Scientist: The target is a bacterial response regulator: MTLGSQRRALIVEDEYLFAMSLAVDMQALGFDTCDVAANAQDAFLQAMENLPDIVLMDVNLEGGREGIEAARWLREVGDVPVVFVTAYTDRDTVERIHEQVPDAPVIAKTLYRERLPSVVAAVQASW

The starting nanobody, numbered sequentially like the target, is: QVQLVESVGGLVQPGDSLRLSCAASGPRFNGPAIAWFRQVPGKEREFVSHILPGDETDYADSVEGRFTISRDSAKRTVYLQMNTLAPEDTAAYYCAASLLLGDDLRPVEVYSSWGQGTLVTVSS

Predicted structure:
Amino acid sequence: MTLGSQRRALIVEDEYLFAMSLAVDMQALGFDTCDVAANAQDAFLQAMENLPDIVLMDVNLEGGREGIEAARWLREVGDVPVVFVTAYTDRDTVERIHEQVPDAPVIAKTLYRERLPSVVAAVQASW
Amino acid sequence: QVQLVESVGGLVQPGDSLRLSCAASGPRFNGPAIAWFRQVPGKEREFVSHILPGDETDYADSVEGRFTISRDSAKRTVYLQMNTLAPEDTAAYYCAASLLLGDDLRPVEVYSSWGQGTLVTVSS
Repeated sequence: MTLGSQRRALIVEDEYLFAMSLAVDMQALGFDTCDVAANAQDAFLQAMENLPDIVLMDVNLEGGREGIEAARWLREVGDVPVVFVTAYTDRDTVERIHEQVPDAPVIAKTLYRERLPSVVAAVQASW
Repeated sequence: QVQLVESVGGLVQPGDSLRLSCAASGPRFNGPAIAWFRQVPGKEREFVSHILPGDETDYADSVEGRFTISRDSAKRTVYLQMNTLAPEDTAAYYCAASLLLGDDLRPVEVYSSWGQGTLVTVSS
């Protein structure tokens, strides 16, 4: 793990400054490459070109909730770990996430700094 | 589809200790919050303790200092060590899991997966 490991995070978030904040935090957690996709199509294309070791996914992309479907596709085609980081934590949204990507943790955007380190570690340990 | 199974509880004397376990099964253990709740008949389920990914813990005031929650990730098991048990600790104990890691993880409504419960009786 410590030798020769190059870990890549893919951050799917259309707000540039928040995406950069996530990238900084992921680099501090040991992800040497942190790429950003602003929409679901770009996320899919980037992942297919070079599979990430983890995806941070916003639910709301392009004014809709395309993040849930994007995560489902990424899981199916690449078996990629997904962690949702989103402002949308209402019951209906969380239930839809659970139905489509049942093992994906959901972190509220307001808590990402507090929760991200331990959630990423737990996902890596179980993947 | 995380399934949670509590260990068998028991009948103990005041001052005794008992350890409960909560085993998780399913395709992947992706870092849920795991909590213990307890319920006395006719009352609402009461938060006892939780452990988050990364092993951050929290306890209800009524059990802090006496109960300890811990995790063995290799066994996919969370433990509740209950020391200095008293008659007021008599209850059905439930483990529960949440993949939503929000601001407040004490409310019952946060947890979407539940074990069947196990009875702990502390004689009076």

Colleague: Every structure and effect here comes from prediction, not measurement.

Scientist: Are tyrosine in place of Leu99 and valine in place of Gly102, both in CDR3, an improvement?

Colleague: Yes, a large predicted one, so both enter the parent sequence. The start has no reliable binding arrangement. Now Tyr99 lies against target Asp103, Ala104 and Pro105 and forms a backbone hydrogen bond with the strand residue Val106, while Val102 meets target Thr89. Neither substitution can take sole credit.

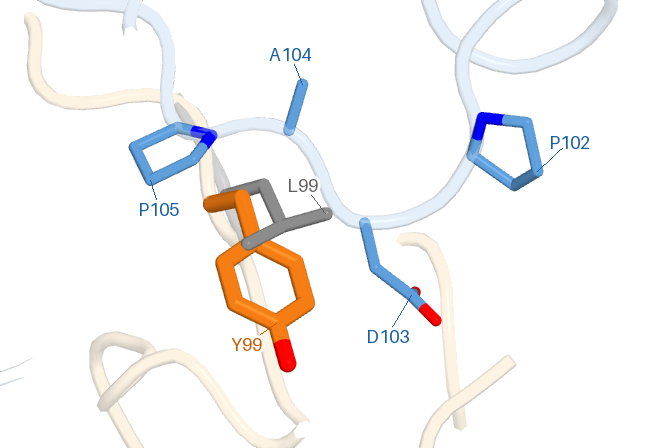
Tyrosine in place of Leu99 near target Asp103, Ala104 and Pro105, with the old side chain gray, the new orange and the target blue. These views use one predicted model apiece and draw its polar contacts as dashes; the discussion ignores those that don't recur across predictions.

Scientist: How does glycine in place of the binder's Asp103 stack up?

Colleague: Far behind in the predictions, with no dependable placement. The aspartate only grazes target Thr110 and Leu111, so contacts explain little. Glycine may loosen CDR3.

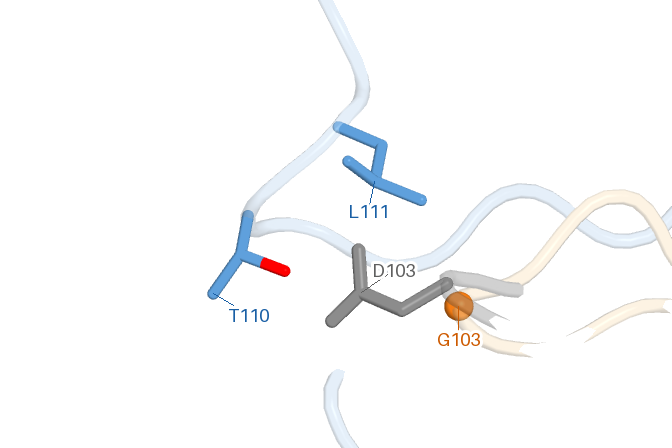
Glycine in place of binder Asp103, near target Thr110 and Leu111.

Scientist: Describe binding with valine in place of Leu100.

Colleague: It is predicted to bind about as the parent sequence does, so leucine stays. The shorter side chain loses target Thr89 but keeps Val94 and Val106, which may be the hydrophobic contacts that matter.

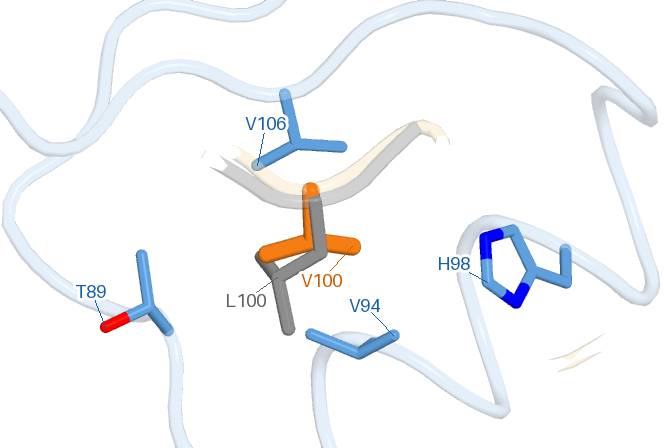
Valine in place of Leu100, near target Thr89, Val94 and Val106.

Scientist: With tyrosine in place of CDR2's Pro53 and arginine in place of Tyr99, do we lose affinity?

Colleague: Yes, predicted affinity falls steeply, and no clear complex emerges. Pro53 only brushes target Ser118, whereas Tyr99 covers the loop around target Pro105. Losing that ring could be costly, but so could added bulk at 53.

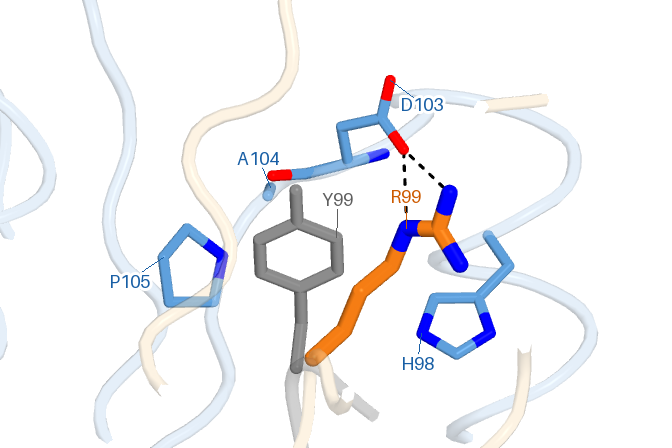
Arginine in place of Tyr99, near target Asp103, Ala104 and Pro105.

Scientist: Does the binder attach better with leucine in place of Asn30, in CDR1?

Colleague: Yes, it is predicted to, and leucine joins the parent sequence. Asparagine hydrogen-bonds to target Ser126 and the Asp103 backbone, and touches Val123 and Trp127. Leucine gives up those bonds and settles against Pro105 and Val123, a nonpolar patch that probably suits it better.

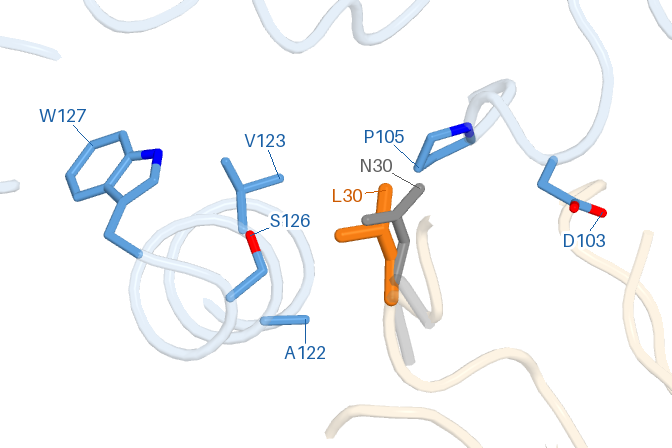
Leucine in place of Asn30, near target Pro105, Val123 and Ser126.

Scientist: Is aspartate in place of Gly54, in CDR2, an improvement?

Colleague: No, a predicted step backward. Glycine skims target Ser118, and aspartate only skims Glu114, Arg115 and Ser118. It may be bringing in a charge without a firm partner.

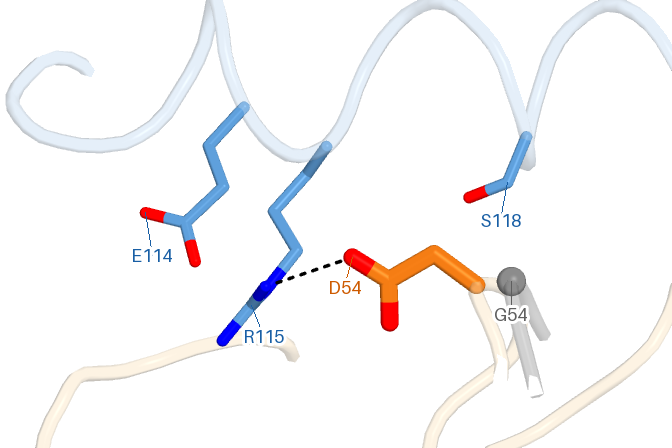
Aspartate in place of Gly54, near target Glu114, Arg115 and Ser118.

Scientist: How do glutamine in place of Leu101 and methionine in place of Val102 compare?

Colleague: Far behind, as modelled. Leu101 makes backbone hydrogen bonds with target Val106 and Ala108 and rests against Ile107 and Arg115. Glutamine gains a hydrogen bond to Arg115 but drops the one to Ala108. Methionine leaves Thr89, and binder Glu56 loses its salt bridge to Arg115. Either substitution could be responsible.

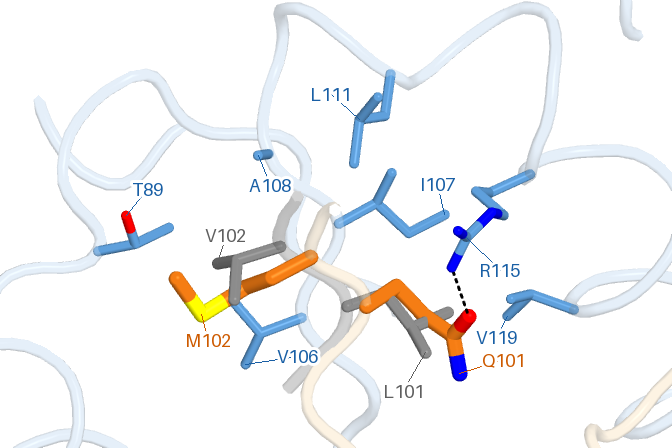
Glutamine in place of Leu101 and methionine in place of Val102, near target Thr89, Ile107 and Arg115.

Scientist: Describe the round with serine in place of Tyr99, histidine in place of Leu101 and glutamate in place of Ser112.

Colleague: Predicted binding is much weaker. The backbone bonds survive, but serine trades tyrosine's loop coverage for a hydrogen bond to target His98. Histidine puts a polar ring against target Ile107 and Val119, and Glu112 approaches the like-charged target Asp103. Any of these might hurt.

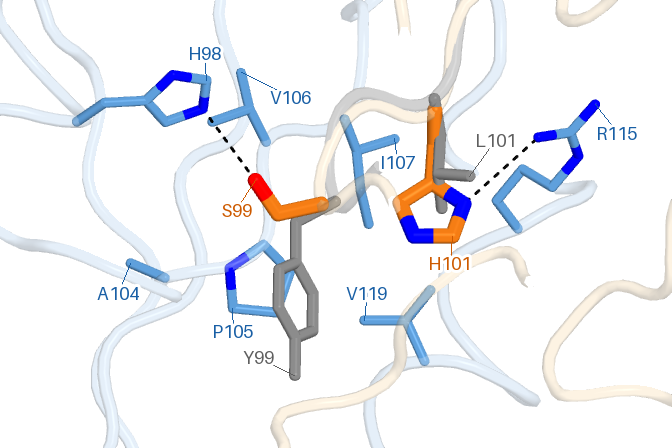
Serine in place of Tyr99 and histidine in place of Leu101, near target His98, Pro105 and Ile107.

Scientist: Do we lose affinity with tryptophan in place of Gly31, aspartate in place of Gly54 and tryptophan in place of Leu101?

Colleague: No, we gain predicted affinity, and all three carry forward. Trp101 keeps the backbone bonds and extends its reach to target Pro105, Val106, Ser118 and Val119. Asp54, unfavorable alone, now hydrogen-bonds to target Ser118, while Trp31 lightly touches Ala122 and Ala125. This round cannot apportion the gain.

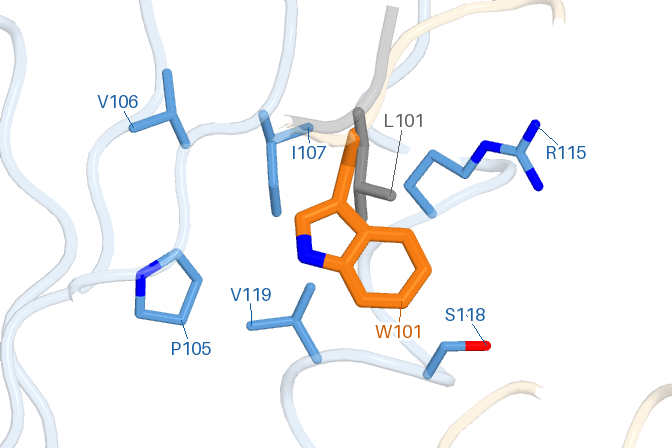
Tryptophan in place of Leu101, near target Ile107, Arg115, Ser118 and Val119.

Scientist: Does it attach better with leucine in place of Trp101?

Colleague: No, about as before in the predictions, so tryptophan stays. Leucine retains just the target Val106 backbone bond and Arg115 contact, though binder Glu56 regains its salt bridge. Tryptophan's wider footprint therefore seems dispensable.

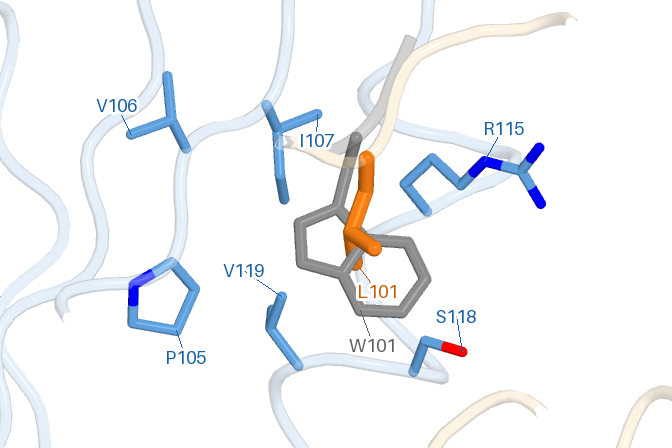
Leucine in place of Trp101, near target Val106, Ile107 and Arg115.

Scientist: Is asparagine in place of Leu30, together with leucine in place of Trp101, an improvement?

Colleague: No, a large predicted setback. Leu101 alone is neutral and here holds both backbone bonds, which points to position 30. Asparagine meets target Ala122 but abandons Pro105 and Val123, again suggesting that patch prefers a hydrophobic partner.

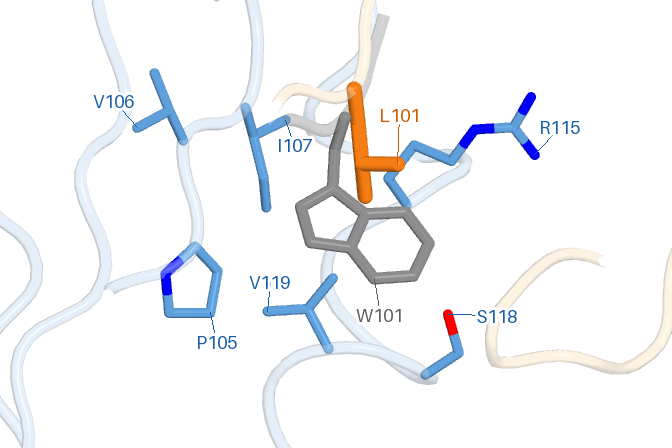
Leucine in place of Trp101, near target Val106, Ile107 and Val119.

Scientist: How does lysine in place of Trp101 fare?

Colleague: Far behind by prediction, with no trustworthy arrangement. It would put a positive charge among target Ile107, Val119 and the positive Arg115, probably a poor fit where tryptophan and leucine both serve.

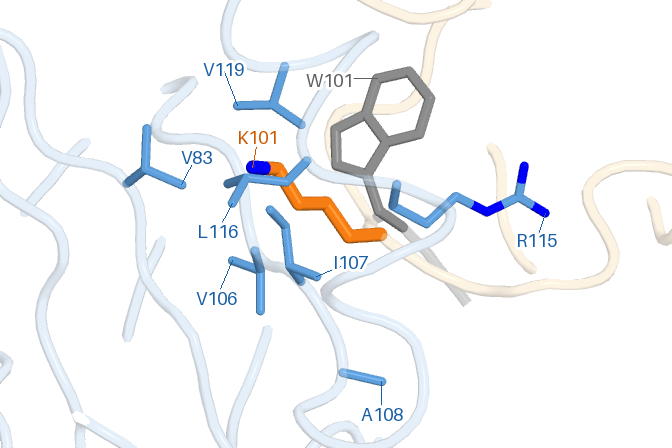
Lysine in place of Trp101, overlaid on the parent sequence's pose, near target Ile107, Arg115 and Val119.

Scientist: Describe binding with arginine in place of Trp101, phenylalanine in place of Val102 and phenylalanine in place of Leu105.

Colleague: It is expected to be far weaker, again without a credible complex. In the parent sequence, all three positions contact target Arg115. Arginine may repeat lysine's charge problem, though the bulky rings could also interfere.

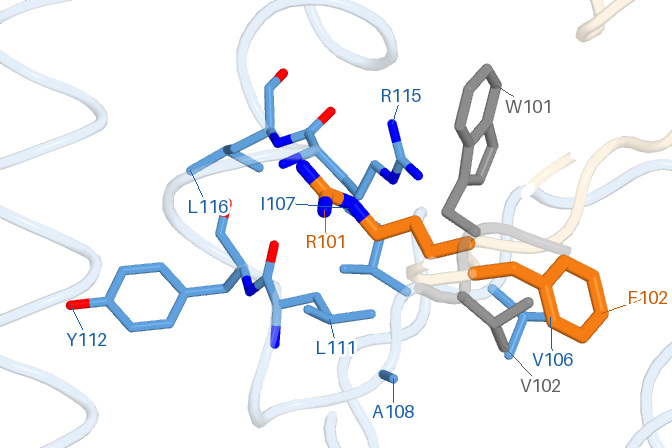
Arginine in place of Trp101 and phenylalanine in place of Val102, overlaid on the parent sequence's pose, near target Ile107, Leu111 and Arg115.

Scientist: With leucine in place of Ala33, isoleucine in place of Asp54 and asparagine in place of Asp58, do we lose affinity?

Colleague: No, predicted affinity rises, and all three join the parent sequence. Isoleucine exchanges aspartate's hydrogen bond to target Ser118 for close packing against Pro117 and Ser118 on the helix. Positions 33 and 58 make no lasting contact before or after, although they could contribute indirectly.

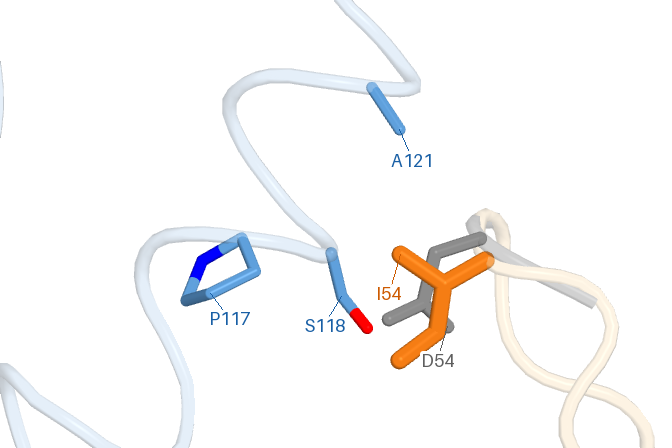
Isoleucine in place of Asp54, near target Pro117, Ser118 and Ala121.

Scientist: Does it attach better with asparagine in place of Pro53, leucine in place of Ile54 and isoleucine in place of Leu105?

Colleague: No, much less well in the predictions. Leu54 preserves isoleucine's contacts, but Asn53 loses proline's hold on target Ala122 while hydrogen-bonding to the Ser118 backbone, and Ile105 comes away from target Arg115. Those losses are plausible causes, though neither is isolated.

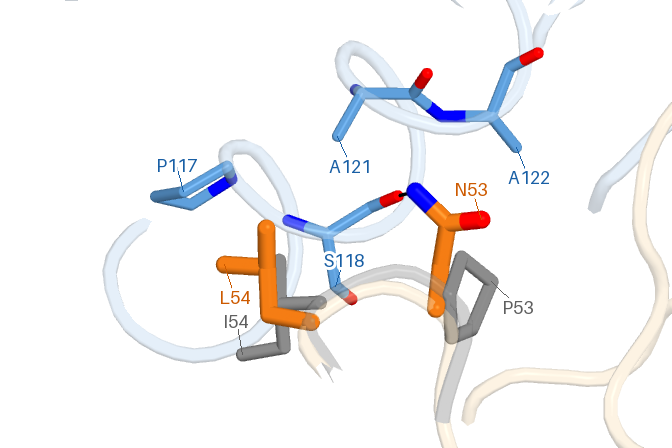
Asparagine in place of Pro53 and leucine in place of Ile54, near target Pro117, Ser118 and Ala122.

Scientist: Is glycine in place of Ile54 an improvement?

Colleague: No, predicted binding drops sharply. Glycine loses target Pro117 and merely grazes Ser118 and Ala121. As the only substitution, it suggests that nonpolar bulk against this helix matters.

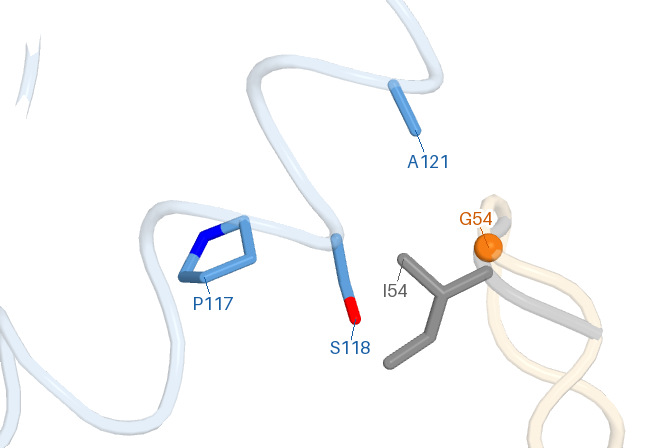
Glycine in place of Ile54, near target Pro117, Ser118 and Ala121.

Scientist: Which design comes out best overall?

Colleague: The one from round fourteen, predicted to bind far better than the start, with a confidently modelled interface: QVQLVESVGGLVQPGDSLRLSCAASGPRFLWPLIAWFRQVPGKEREFVSHILPIDETNYADSVEGRFTISRDSAKRTVYLQMNTLAPEDTAAYYCAASYLWVDDLRPVEVYSSWGQGTLVTVSS

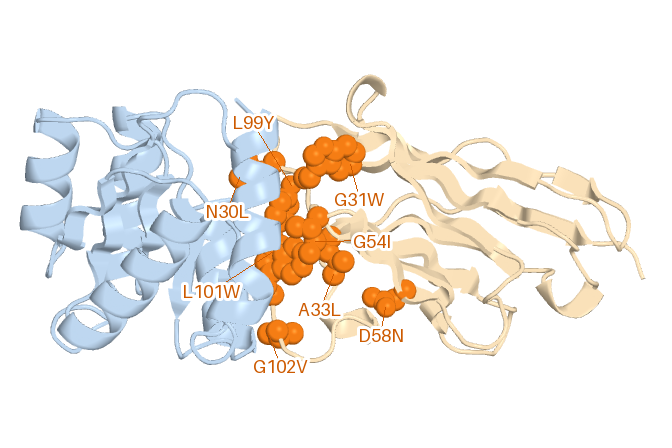
The final complex, with the target pale blue, the binder pale orange and side chains that differ from the start as orange spheres.

Scientist: What does this target want from a binder?

Colleague: The predictions favor a CDR3 that pairs its backbone with target Val106 and Ala108, surrounded by hydrophobic side chains. That means tyrosine at binder position 99 against the Pro105 loop, leucine or valine at 100 against Val94 and Val106, and tryptophan or leucine at 101 beside Arg115. They also favor Leu30 against target Pro105 and Val123, Ile54 against target Pro117 and Ser118, and keeping binder Asp103. Binder Pro53, Val102 and Leu105 look worth retaining, though each changes only alongside other substitutions.

They disfavor positive charge at 101, asparagine at 30, glycine at 103 or in place of Ile54, and probably trading nonpolar contact for an extra side-chain hydrogen bond.